# Mutating a nanobody against an RNA methyltransferase substrate-binding domain-containing protein

The target is an RNA methyltransferase substrate-binding domain-containing protein from Gammaproteobacteria.

Target sequence: ETRVYGENACQALFQSRPEAIVRAWFIQSVTPRFKEALRWMAGNRKAYHVVDEAELTKASGTEHHGGVCFLIKKRNGTTVQQ

Starting nanobody, numbered sequentially along the chain: QVQLVETGGGLVQAGGSLRLSCAASGSTYSIVRMGWFRQAPGKEREFVATIAPLVDTTYYADSVKGRFTISRDNGKNMVYLQMHSLKPEDTAIYYCAAAGSSLARRPGEFDYWGQGTQVTVSS

Every structure described here, and every gain, loss or neutral result, is a computational estimate rather than a measurement.

## Round 1: V32I

V32I, in CDR1, is expected to reduce affinity sharply. The valine rests against target Y48 and V50, whereas with isoleucine the nanobody cannot be placed reliably on the target. One extra carbon may be too much for this space, although there are no dependable new contacts to confirm that. V32 stays.

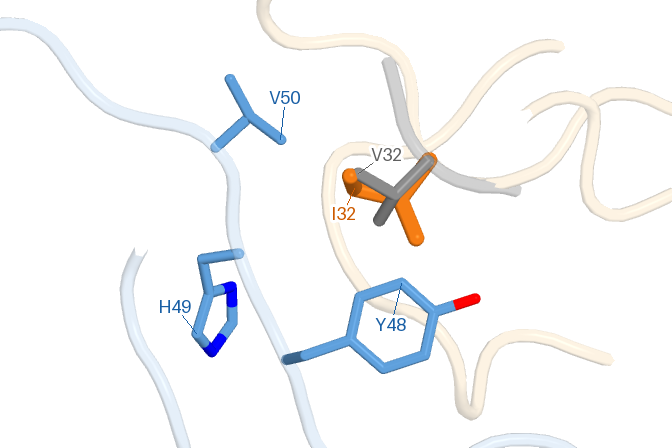
V32I beside target Y48, H49 and V50, with the old side chain in gray, the new one in orange and target residues in blue. In every panel, a dashed line is a polar contact in that particular model; only those that persist from model to model count as bonds in the text.

## Round 2: S30H

With S30H in CDR1, predicted affinity is about the same. Serine and histidine both only graze target V50, so the ring adds little. Binder L54 loses its backbone hydrogen bond to target K35 at no evident cost. The parent sequence keeps S30.

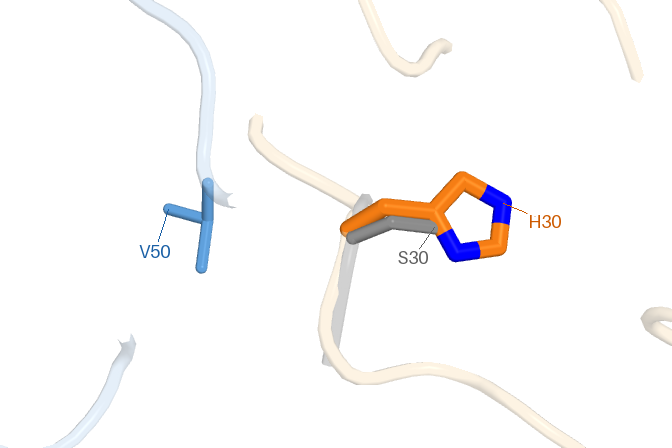
S30H next to target V50.

## Round 3: L103Q

The CDR3 mutation L103Q comes out ahead in the prediction. Leucine lies against the target loop formed by R45, K46 and A47. Glutamine preserves that packing and adds a hydrogen bond to the R45 backbone. Its amide probably suits this loop because it can engage main-chain polar groups, which leucine's side chain cannot. L103Q enters the parent sequence.

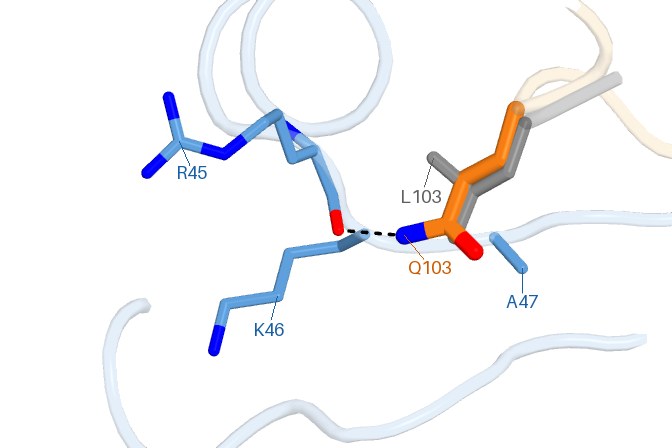
L103Q with target R45, K46 and A47.

## Round 4: V55L

The modelled interaction gets weaker with V55L in CDR2. Leucine keeps valine's contacts with target L38 and R39 and also reaches Y48, while binder Y29 picks up target D52. However, binder T57 leaves target A42, and binder S102 loses its hydrogen bond to the target K46 backbone. The longer side chain may shift the neighbouring loops, and V55 is retained.

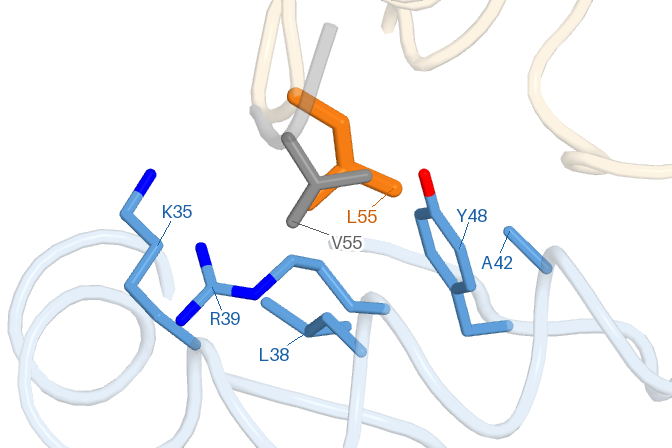
V55L among target K35, L38, R39, A42 and Y48.

## Round 5: S102T

Predicted affinity falls steeply with S102T in CDR3. Serine sits against target Y48, hydrogen bonds to the backbone of K46 and Y48, and pairs its own main chain with that of Y48. Threonine retains all but the main-chain pairing. Binder V32 also separates from target V50, and binder L54 from target T31. A branch so close to the backbone plausibly disturbs how the loop seats, and the mutation is dropped.

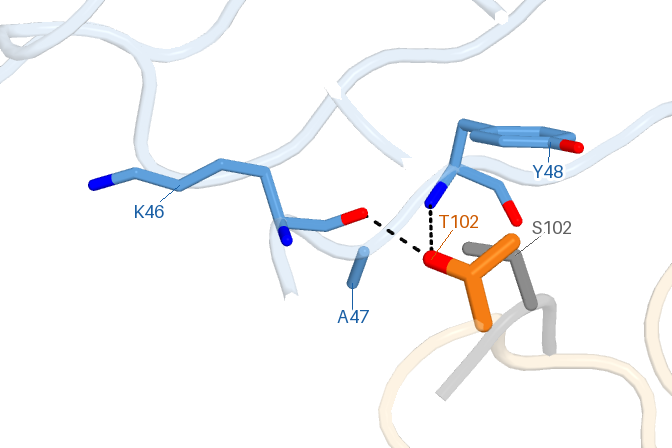
S102T alongside target K46, A47 and Y48.

## Round 6: S102I

S102I comes out far behind the parent sequence in the prediction. Isoleucine touches target A42, A47 and Y48 but makes none of serine's hydrogen bonds. Binder Q103 pulls away from target R45 and K46, and binder T57 from target A42. Hydrophobic contact appears to be a poor exchange for polar bonding here, and serine remains.

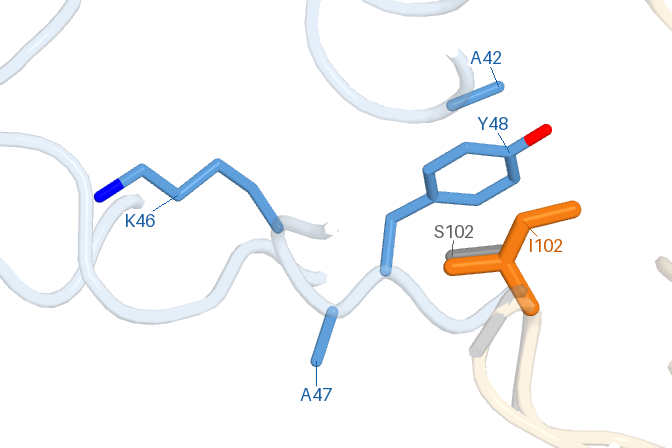
S102I with target A42, K46, A47 and Y48.

## Round 7: T57I and S101D

Together, T57I in CDR2 and S101D in CDR3 are expected to enhance affinity. I57 keeps threonine's contact with target A42 and extends to R39. S101 only brushes target A47, Y48 and H49, whereas D101 settles against H49 and forms a salt bridge with target R23. The hydrogen bond from binder Q103 moves from the backbone of target R45 to that of K46.

Both charge pairing and wider packing against the helix could help, but neither mutation is tested alone. Both join the parent sequence.

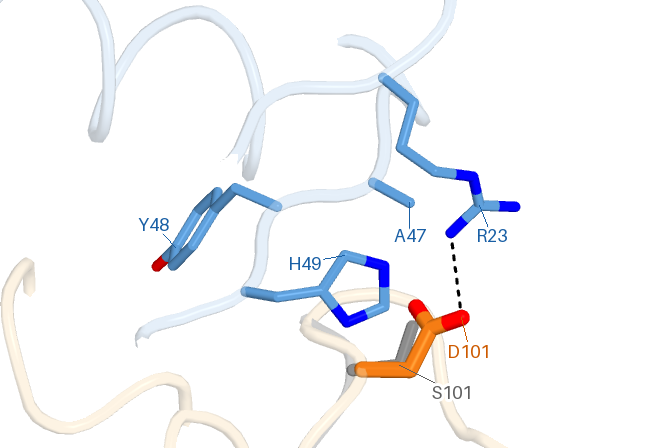
S101D with target R23, A47, Y48 and H49.

## Round 8: V32F

V32F makes the modelled interaction much weaker. Valine's packing against target Y48 and V50 disappears, and phenylalanine finds no stable partner. Binder P53 now meets Y48, but binder Y29 leaves target V51, binder G100 loses its backbone hydrogen bond to target H49, and the D101 salt bridge breaks. As with isoleucine, the likely problem is excess bulk. Valine is kept.

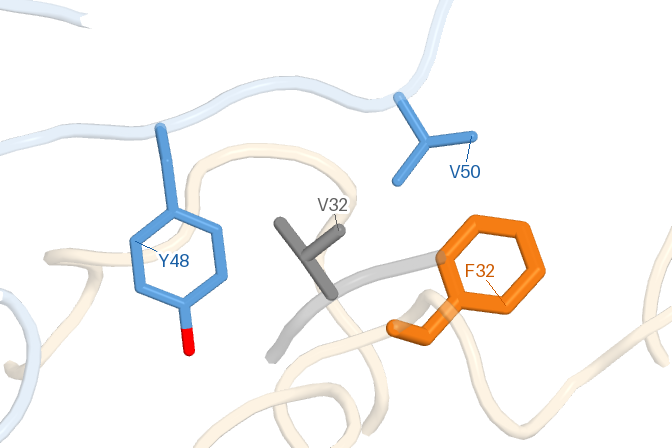
V32F near target Y48 and V50.

## Round 9: S102P

S102P is expected to reduce affinity greatly. Proline contacts target A47 and Y48 but gives up serine's hydrogen bonds to Y48, as might be anticipated for a residue with neither a hydroxyl nor a backbone NH. The D101 salt bridge also goes, along with the contacts of binder I57 with target A42 and binder Q103 with target A47. The parent sequence is unchanged.

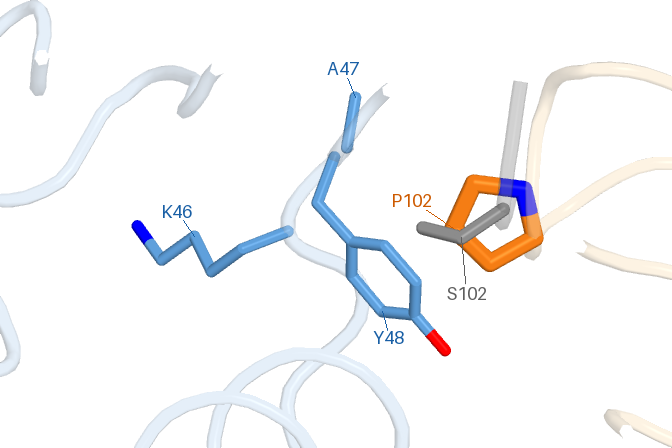
S102P beside target K46, A47 and Y48.

## Round 10: S30G

S30G comes out roughly level in the prediction. Glycine, like serine, makes only glancing contact with target V50. Taken with the histidine result, this suggests that the side chain at position 30 contributes little. The mutation is not carried forward.

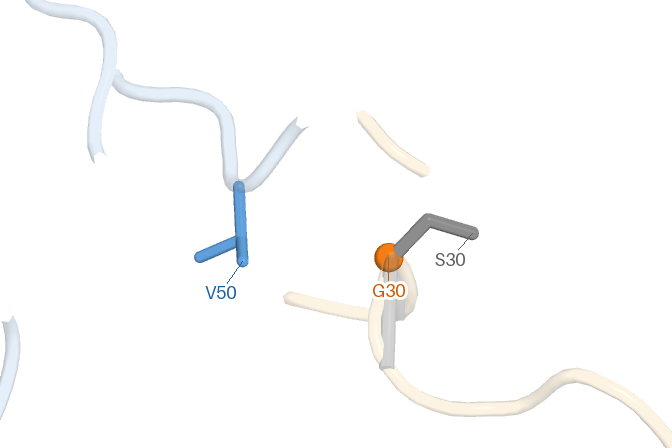
S30G near target V50.

## Round 11: S102N

Predicted affinity holds about steady with S102N. Asparagine keeps the main-chain pairing with target Y48, hydrogen bonds to the K46 and Y48 backbone, and lies against A47 and Y48. Elsewhere, binder L54 loses touch with target T31. A compact polar residue without a beta branch seems able to stand in for serine, but with no clear gain, S102 stays.

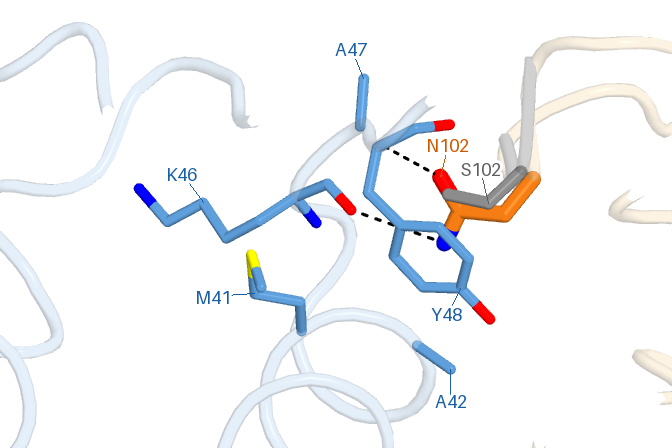
S102N among target M41, A42, K46, A47 and Y48.

## Round 12: L54E

L54E, in CDR2, leaves the modelled interaction about as strong as before. Leucine contacts target T31 and makes a backbone hydrogen bond to K35. Glutamate instead lies along K35 and forms a salt bridge with it, while binder Q103 gains a hydrogen bond to the target M41 backbone. The lost contacts and the cost of desolvating a charge may offset these additions. L54 is retained.

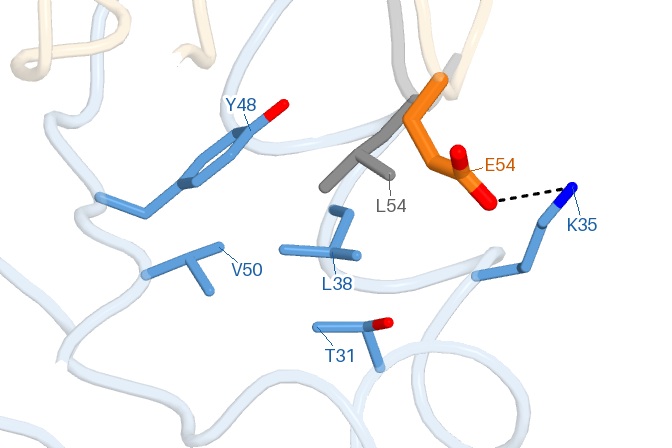
L54E with target T31, K35, L38, Y48 and V50.

## Round 13: Y29W

The CDR1 mutation Y29W is expected to have little effect on affinity. Tyrosine covers target V50 and V51, and the larger indole reaches D52 as well. Either aromatic ring appears to fit, with no evident reward for the extra surface. The parent sequence keeps Y29.

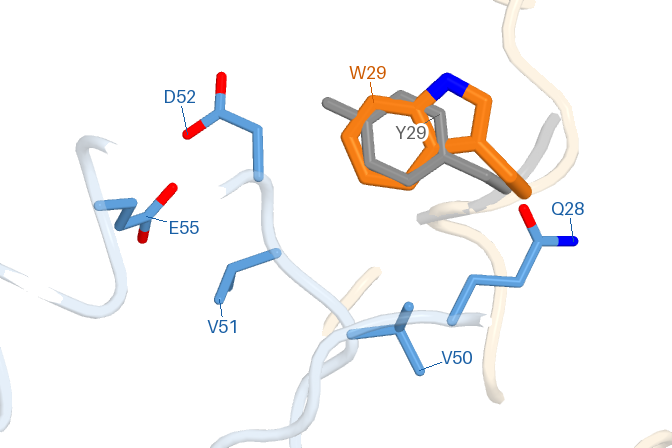
Y29W alongside target Q28, V50, V51, D52 and E55.

## Round 14: S102I

S102I, now made in a parent sequence carrying I57 and D101, comes out behind in the prediction. Isoleucine again meets target A42, A47 and Y48 and cannot replace the hydroxyl's hydrogen bond. Binder I57 loses target A42, binder V32 gains target H49, and the Q103 hydrogen bond returns from target K46 to R45. This time the main-chain pairing with Y48 survives, which may explain why the drop is smaller than in round 6. Serine is kept.

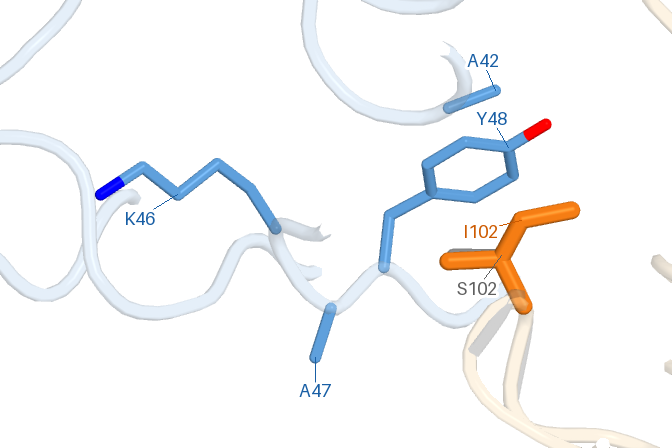
S102I next to target A42, K46, A47 and Y48.

## Round 15: A52L

Predicted affinity rises with A52L in CDR2. Both alanine and leucine only skim target A42 and Y48, so direct contacts do not explain the gain. Elsewhere, binder Y29, V32 and L54 gain packing against target Q28, H49 and L38, respectively, while binder I57 loses target A42 and binder Q103 loses its hydrogen bond to target K46. Leucine may act indirectly by adjusting the surrounding loops. A52L is carried forward.

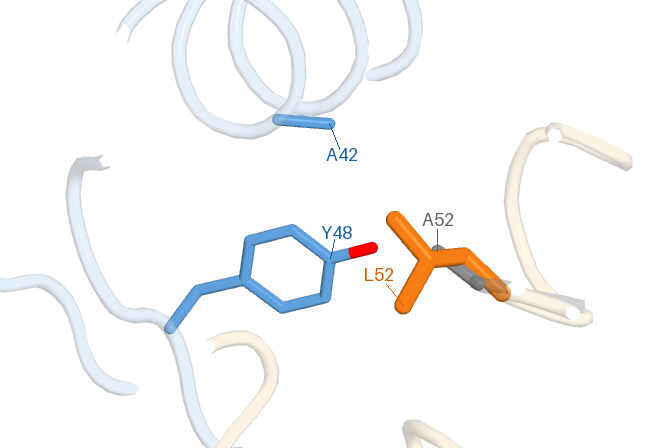
A52L beside target A42 and Y48.

## Round 16: L52F and S102M

With L52F and S102M combined, the modelled interaction gets far weaker. F52 makes fuller contact with target A42 than leucine does, and M102 lies against target A42, A47 and Y48 without serine's hydrogen bonds. Binder V32 loses target H49 and V50, while binder L54 trades target T31 for Y48. The pattern resembles the other nonpolar replacements at 102, but the two mutations' effects cannot be separated. Neither is kept.

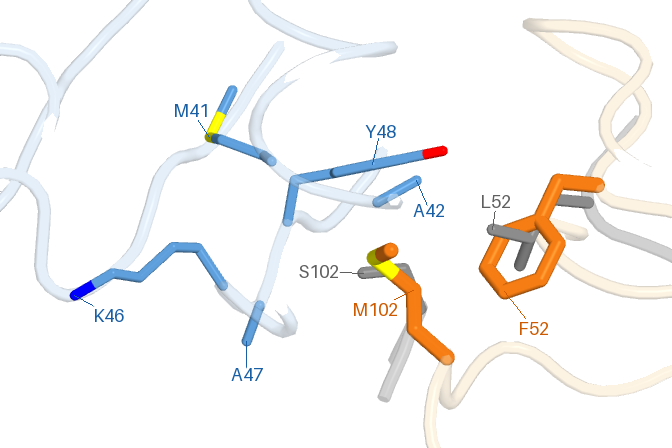
L52F and S102M with target M41, A42, K46, A47 and Y48.

## The design with A52L, T57I, S101D and L103Q

The best design is the one from round 15. It comes out far ahead of the starting nanobody in the prediction, and its interface is modelled with confidence.

Final sequence: QVQLVETGGGLVQAGGSLRLSCAASGSTYSIVRMGWFRQAPGKEREFVATILPLVDITYYADSVKGRFTISRDNGKNMVYLQMHSLKPEDTAIYYCAAAGDSQARRPGEFDYWGQGTQVTVSS

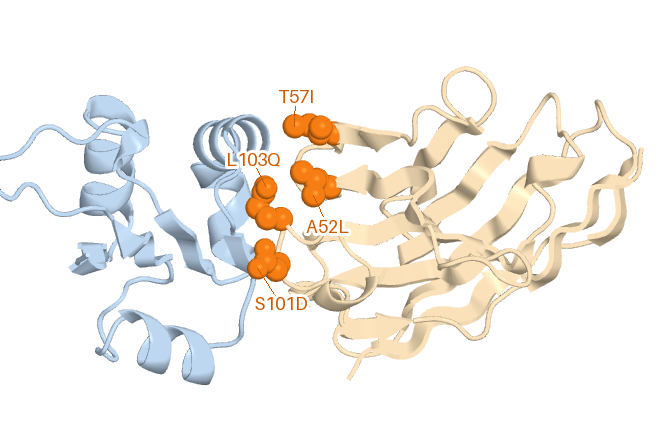
The final complex, with the target in pale blue, the binder in pale orange and the A52L, T57I, S101D and L103Q side chains as orange spheres.

## What this target wants from a binder

The predictions favor a CDR3 that follows the target backbone from R45 to H49. Binder G100 hydrogen bonds to H49, a small polar residue at 102 (serine or asparagine) pairs with Y48, and glutamine is preferred to leucine at 103. Aspartate at 101, facing target R23, is favored in combination with isoleucine at 57.

In the other loops, the predictions favor closely sized hydrophobic residues: valine at 32 against target Y48, H49 and V50, valine at 55 against target L38 and R39, and leucine over alanine at 52. There is more freedom at binder positions 29 (tyrosine or tryptophan), 54 (leucine or glutamate) and 30.

The changes to avoid, according to the predictions, are larger side chains at 32 or 55, and beta-branched residues, proline or other nonpolar residues at 102.